# Substitutions in a minibinder against an ArsR family regulator

The target was an ArsR family transcriptional regulator from Heliorestis, or possibly one domain of it.

Target sequence: MKDQELLQILRAVADESRLKILRTLEKRELCNCEITDVFSLRQSTVSHHLKILAEAHLITVRKEGKWNYYQLNHSTLEQLGPSLLQYVSAQIEEKPLCTREC

Starting minibinder: SLEEEIKEINDPLDKLEKKIDKLPDSKESEKKKRKLRRMIKILREIVKRIEKIDDPEIAKIILIVLEIVAPFMARRA

Modelled complex:
């Protein structure tokens, strides 16, 4: 994945409520009604967080009647490891390079 | 602590390695084993390099991501 996509994911994870949602989704699927009750958040706040997570491709939605069920996006999670390693490696490598006087 | 966070990543990876070792030897199983072992190696390598990241906020976010990814992969293996 590209650096901009990776940064969007890192920003999406950098929130206490979204982290709690993601940690729960690691264990099981959640419907929208469960998220408001379990996390004691207003529905508008939950919708905001789910939108951010979906835009970062961290979660997907399955519709069943009038209920939305959310789960972690398998493909995104499989790509995160290689992309994070590439990002971390590039950061380390750039620091020691391009020193003209040394 | 950093040691505790690293343990939260490495413990699921250790469990996943044990599951992989128990998979039967077949052509389909060998593809799955290679993919999973590569993923484990990548995740462990990120952990090794985490101390070299100068920005502690970025390092913290990366650790949190790994704490989600590692158990997710182990559970679904």
């Amino acid at each position: 994945m590209k650096d901009q996509e990776l940064l969007q994911i890192l920003r999406a994870v950098a929130d206490e409520s979204r982290l709690k949602i993601l940690r729960t989704l690691e264990k099981r699927e959640l419907c929208n009604c469960e998220i408001t009750d379990v996390f004691s958040l207003r529905q508008s706040t939950v919708s905001h967080h789910l939108k951010i997570l979906a835009e970062a491709h961290l979660i997907t939605v399955r519709k069943e009647g009038k209920w939305n069920y959310y789960q972690l996006n398998h493909s995104t999670l499989e790509q995160l490891g290689p992309s994070l390693l590439q990002y971390v490696s590039a950061q380390i490598e750039e620091k020691p390079l391009c020193t003209r006087e040394c | 602590s950093l040691e505790e966070e690293i343990k939260e990543i490495n413990d699921p990876l250790d469990k996943l390695e044990k599951k992989i070792d128990k998979l039967p030897d077949s052509k389909e199983s060998e593809k799955k084993k290679r993919k999973l072992r590569r993923m484990i190696k990548i995740l462990r390598e990120i952990v090794k390099r985490i101390e070299k990241i100068d920005d502690p906020e970025i390092a913290k976010i990366i650790l949190i991501v790994l704490e989600i990814v590692a158990p997710f992969m182990a559970r679904r293996a």

All structures and binding changes here were predicted by computer modeling, not measured.

## 1. R49V+R76Q

The predicted verdict on R49V+R76Q was an impaired binder, so the starting design remained the reference. Arg49, in the binder's second helix, had lain across target Leu85, Val88 and Ile92 and hydrogen-bonded to Ser89. The shorter valine reached only Ile92. In the binder's third helix, Gln76 still touched target His74 but lost arginine's hydrogen bond to it. Either loss could have contributed.

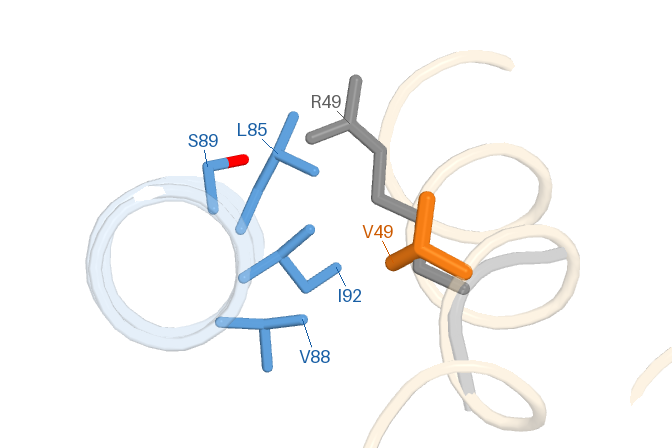
R49V is shown with target Leu85, Val88, Ser89 and Ile92, with the old side chain gray, the new one orange and target residues blue. The close-ups each come from a single predicted structure, whose polar contacts are dashed; the text counts only contacts that most of the models share.

## 2. K35R+I62A

Modeling suggested that, upon K35R+I62A, the binder lost much of its affinity. Binder Lys35 (helix 2) had formed a salt bridge with target Glu78, and Ile62 (helix 3) had rested against target Leu84. The mutant could not be placed reliably on the target. Since arginine preserves the charge, the hydrophobic bulk removed by alanine seemed the likelier cause, though neither substitution was tested alone.

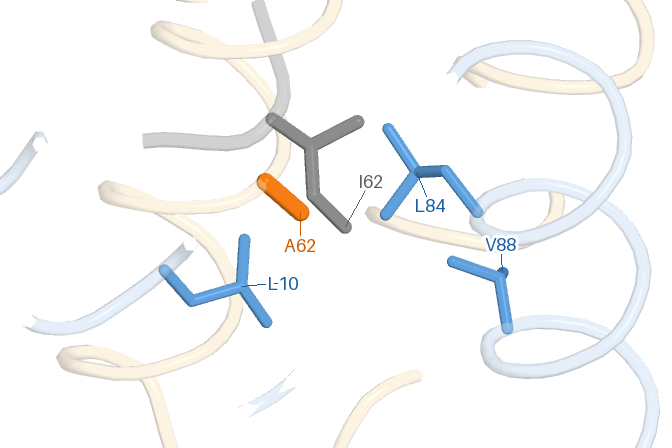
I62A is shown with target Leu10, Leu84 and Val88.

## 3. K52R+I58L

The K52R+I58L mutant was predicted to outperform the reference in binding. At binder position 52 in helix 2, arginine kept lysine's contact with target Ile92. In helix 3, Ile58 had only grazed target Tyr87, whereas leucine settled against it. Leucine branches farther from the backbone and may have fitted the ring better, but the credit belonged to the pair. Both were carried into the new reference.

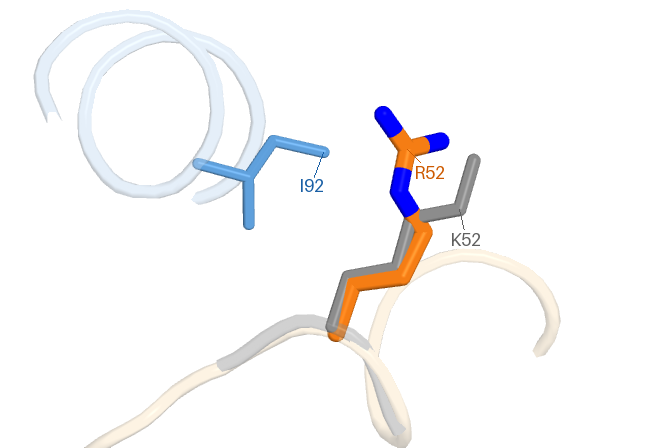
K52R is shown with target Ile92.

## 4. E67D

The E67D mutant was computed to be a worse binder than the reference and was dropped. Both glutamate and aspartate at this position in the binder's third helix formed a salt bridge with target Arg23, so the contacts did not explain the decline. Aspartate is one methylene shorter and less favorable in helices, and either property might have mattered.

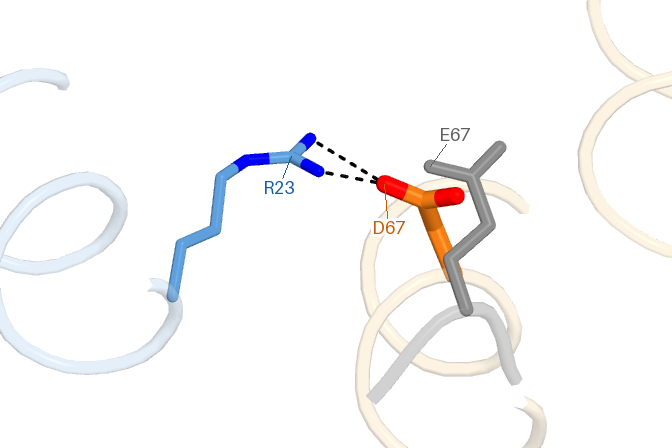
E67D is shown with target Arg23.

## 5. R49S+V69L

R49S+V69L appeared strongly unfavorable to predicted binding, and the reference stood. Binder Ser49 merely brushed target Val88 and Ile92, giving up arginine's contact with Leu85 and hydrogen bond to Ser89. In helix 3, binder Leu69 engaged target Leu77 and Leu80 more fully than valine had, while binder Val65 shifted from target Val13 to Leu80. The added hydrophobic contact may have been too little to offset the missing arginine, or may itself have disturbed the fit.

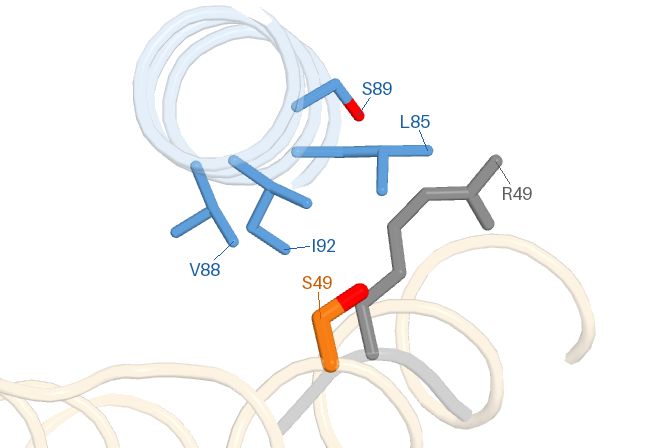
R49S is shown with target Leu85, Val88, Ser89 and Ile92.

## 6. L66Y

For L66Y, the modeled verdict was a severely impaired binder, and it was discarded. Leu66, in the binder's third helix, had made only marginal contact with target Leu84, yet tyrosine left the complex without a dependable predicted arrangement. The larger, partly polar ring may have crowded the interface or the binder's own helices.

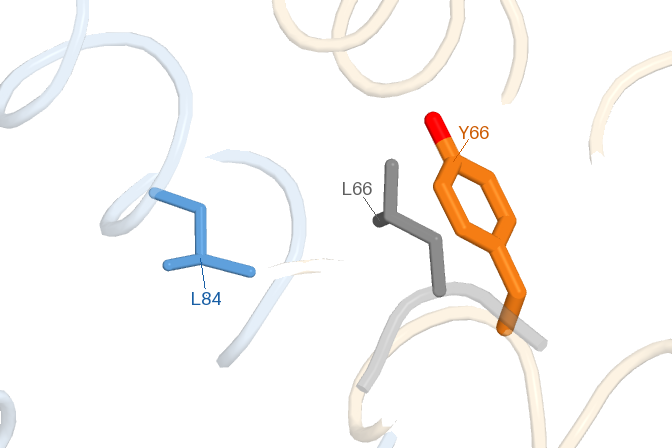
L66Y is shown with target Leu84, with the mutant laid onto the earlier design's pose.

## 7. R49A

Modeling suggested that R49A cost the binder much of its affinity, so the arginine stayed. Like serine, alanine scarcely reached target Val88 and Ile92 and made no contact with Leu85 or Ser89. This mutant isolated binder position 49. Arginine probably served two purposes there: its aliphatic stem covered hydrophobic side chains, and its tip donated a hydrogen bond. A methyl group could replace neither.

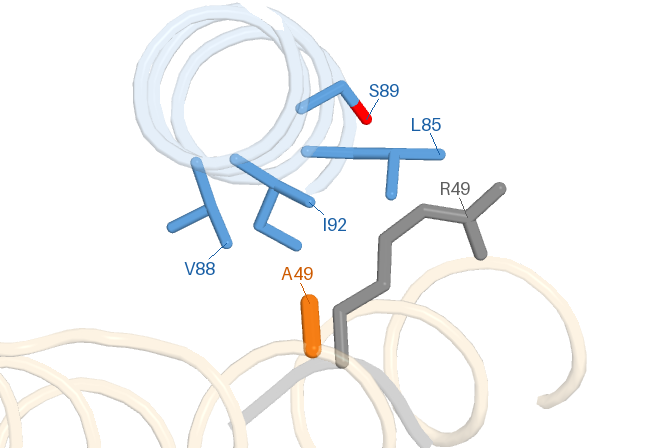
R49A is shown with target Leu85, Val88, Ser89 and Ile92.

## 8. L43S+L66I

The L43S+L66I mutant underperformed the reference in predicted binding and was set aside. Binder Leu43 (helix 2) and Leu66 had lightly touched target Gly81 and Leu84, respectively, and neither replacement kept a consistent contact. Elsewhere, binder Leu58 left target Tyr87, while other contacts formed, including binder Met73 with target His74. The two leucines may have mattered mainly by holding the binder's helices in position, a role for which polar serine and β-branched isoleucine could be less suited.

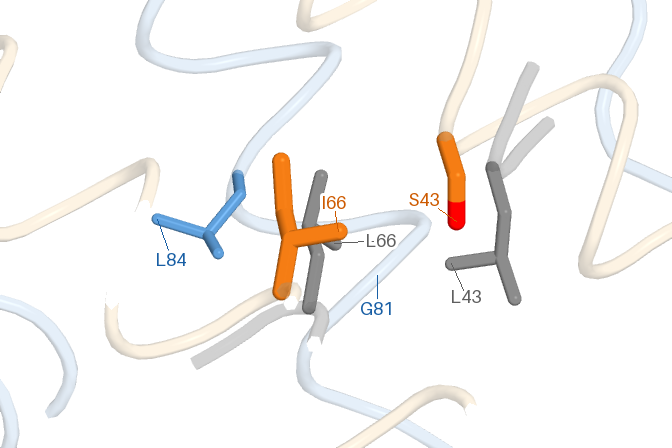
L43S+L66I is shown with target Gly81 and Leu84.

## 9. D54E+I68T

The D54E+I68T mutant was expected to be a far worse binder than the reference and was not kept. In the binder's loop, neither the reference's Asp54 nor its replacement engaged the target consistently. In helix 3, binder Ile68 had rested on target Leu22, whereas threonine only skimmed Glu26. Binder Arg75 also lost its salt bridge to target Glu26. Placing a smaller, polar side chain opposite a leucine was the more plausible cause, although it was not isolated.

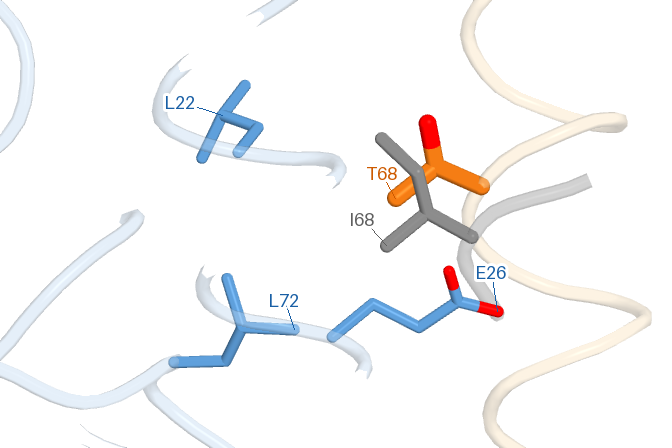
I68T is shown with target Leu22, Glu26 and Leu72.

## 10. E45R+V65F

E45R+V65F seemed highly unfavorable to modeled binding, leaving the reference unchanged. Binder Glu45 (helix 2) had leaned on target Leu85, and Val65 (helix 3) had fitted against target Val13 and Leu84. The mutant yielded no trustworthy complex. Phenylalanine may have overfilled a space suited to valine, but the charge reversal at position 45 could also have contributed.

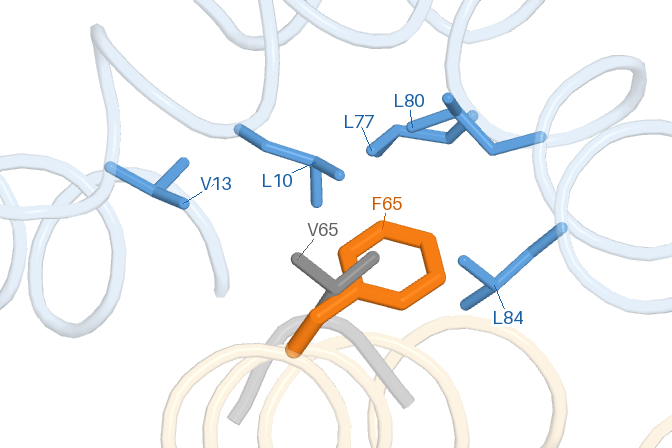
V65F is shown with target Leu10, Val13, Leu77, Leu80 and Leu84.

## 11. E45V+R49G

The computed verdict on E45V+R49G was a greatly impaired binder, and it was rejected. Binder Glu45 and Arg49, a helical turn apart, had both covered target Leu85. With both replaced, the binder's placement became uncertain. Glycine removed the arginine side chain entirely and tends to destabilize helices. The result agreed with R49A but revealed little about valine at position 45.

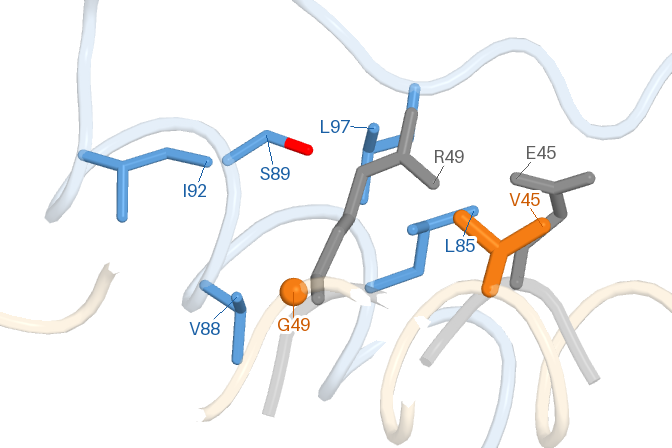
E45V+R49G is shown with target Leu85, Val88, Ser89, Ile92 and Leu97.

## 12. R52F

Modeling suggested that, upon R52F, the binder lost affinity, so Arg52 was retained. Phenylalanine preserved the contact with target Ile92, and the mutant even gained a salt bridge between binder Lys35 and target Glu78. The contacts therefore did not account for the loss. A rigid ring may have suited this position less well than a flexible aliphatic chain.

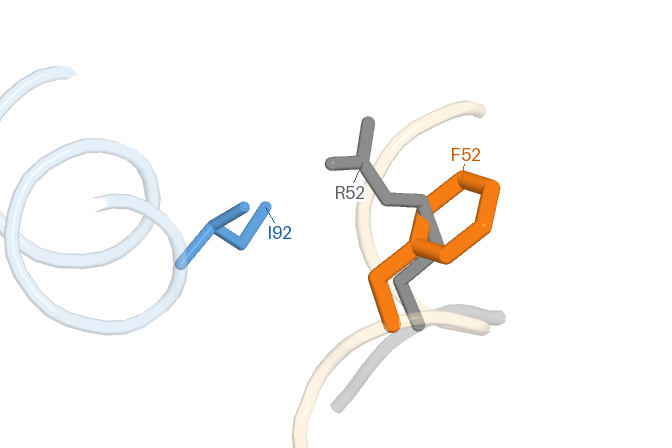
R52F is shown with target Ile92.

## 13. I46Y+I68L

The I46Y+I68L mutant was predicted to fall far short of the reference in binding and was abandoned. Binder Ile46 (helix 2) had nestled against target Gly81, Leu84 and Leu85, while Ile68 had met target Leu22. No reliable binding arrangement emerged. Glycine lets a neighboring helix approach closely, which may have left too little room for tyrosine. The altered branching at position 68 could not be excluded as a cause.

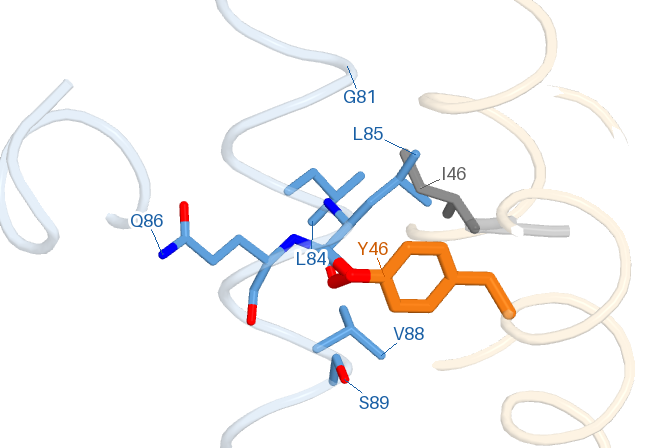
I46Y is shown with target Gly81, Leu84, Leu85, Gln86, Val88 and Ser89.

## 14. D54P

The D54P mutant was predicted to be a better binder and became the reference. Binder Asp54 had paired with target Lys95 in the starting design but had no stable partner in the outgoing reference. Proline lay against target Gln91, binder Leu58 also reached Gln91, and binder Lys35 formed its salt bridge with target Glu78. Proline restricts backbone motion, so it may have steadied the loop as well as adding contact surface.

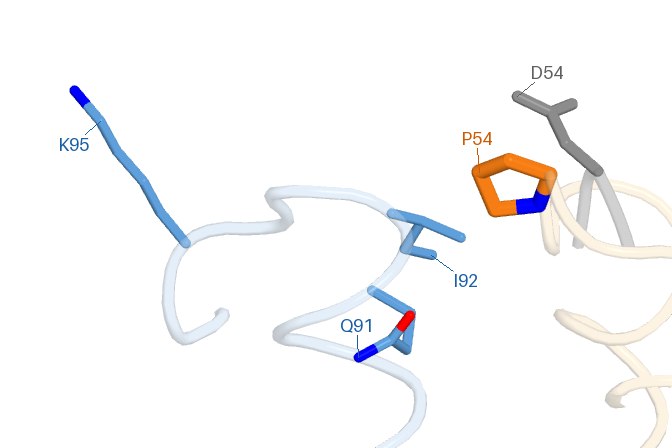
D54P is shown with target Gln91, Ile92 and Lys95.

## 15. I53F+P71K

I53F+P71K appeared favorable to predicted binding, and both substitutions entered the reference. In the binder's loop, Ile53 had touched only target Val88, whereas phenylalanine spanned Tyr87, Val88 and Gln91. Binder Leu58 moved from target Tyr87 and Gln91 to Leu10, and binder Arg49 left target Val88 but hydrogen-bonded to Ser89. In helix 3, binder Lys71 touched target Glu26 as proline had. The ring's broader coverage could have explained the gain, but so could removing a helical proline or placing a positive charge near glutamate.

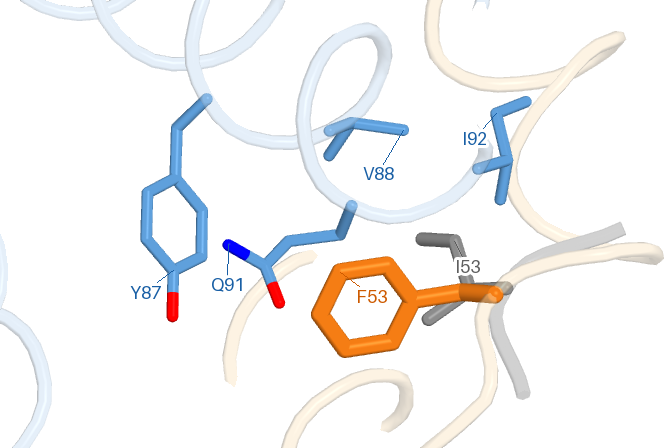
I53F is shown with target Tyr87, Val88, Gln91 and Ile92.

## 16. R52L

The predicted verdict on R52L was a roughly equivalent binder, and the reference was kept. Binder Arg52 by then both touched target Ile92 and formed a salt bridge with Glu94. Leucine kept only the Ile92 contact. Elsewhere, binder Arg49 lost target Ile92, and binder Arg76 gained a hydrogen bond to target His74. The salt bridge thus seemed dispensable, provided an aliphatic chain still covered Ile92.

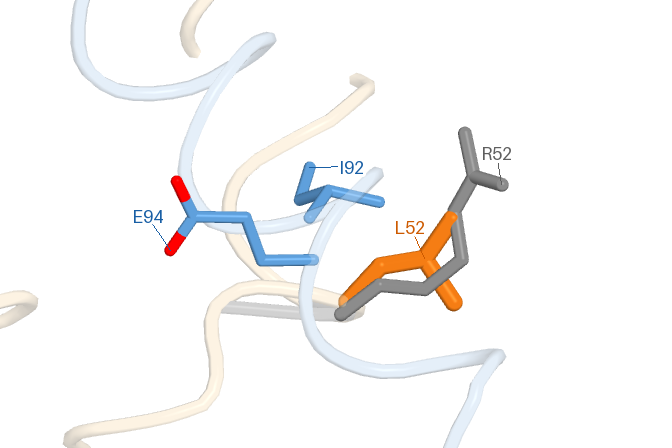
R52L is shown with target Ile92 and Glu94.

## The resulting design and what the predictions favored

The best design carried K52R+I53F+D54P+I58L+P71K. It had a confidently modeled interface and was predicted to bind far better than the starting design.

Final minibinder: SLEEEIKEINDPLDKLEKKIDKLPDSKESEKKKRKLRRMIKILREIVKRIERFPDPELAKIILIVLEIVAKFMARRA

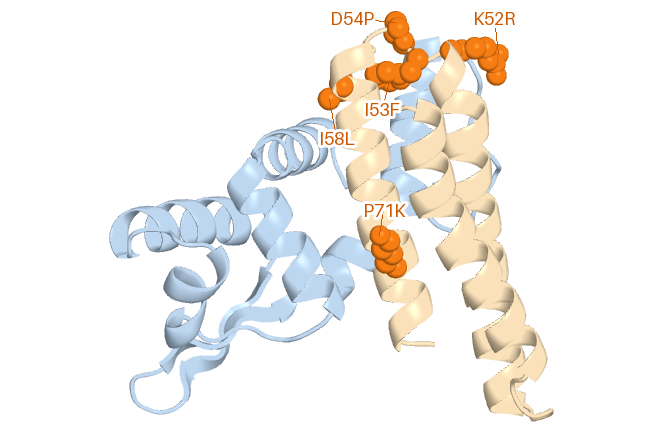
The whole final complex is shown with the target pale blue, the binder pale orange and the side chains that differ from the start as orange spheres.

The predictions favored a closely fitted hydrophobic interface across two binder helices. In helix 2, binder Ile42 and Ile46 covered the target around Gly81 and Leu85. In helix 3, binder Leu58, Ile61, Ile62, Val65 and Val69 met the patch formed by target Leu10, Val13, Leu80 and Leu84. Binder Ile68 met target Leu22, and binder Phe72 met target Leu72, His74 and Leu77. Several of these positions were never varied, so their roles rested on modeled contacts alone.

Long, charged side chains were favored around that core. The clearest case was binder Arg49, which finally covered target Leu85 and Ile92 and made polar contacts with Ser89, Glu94 and the Lys95 backbone. Binder position 67 preferred glutamate to aspartate opposite target Arg23, while binder Lys35 and Arg75 paired with target Glu78 and Glu26. Binder position 52 accepted arginine or leucine against target Ile92. The gains came from proline at 54 beside target Gln91 and from two pairs, Arg52 with Leu58 and Phe53 with Lys71.

On single substitutions, the predictions argued against truncating binder Arg49, shortening Glu67, or introducing tyrosine at 66 or phenylalanine at 52. Less certainly, because the evidence came from double mutants, they disfavored aromatic rings at binder positions 46 and 65 and small or polar residues at 43, 62 and 68.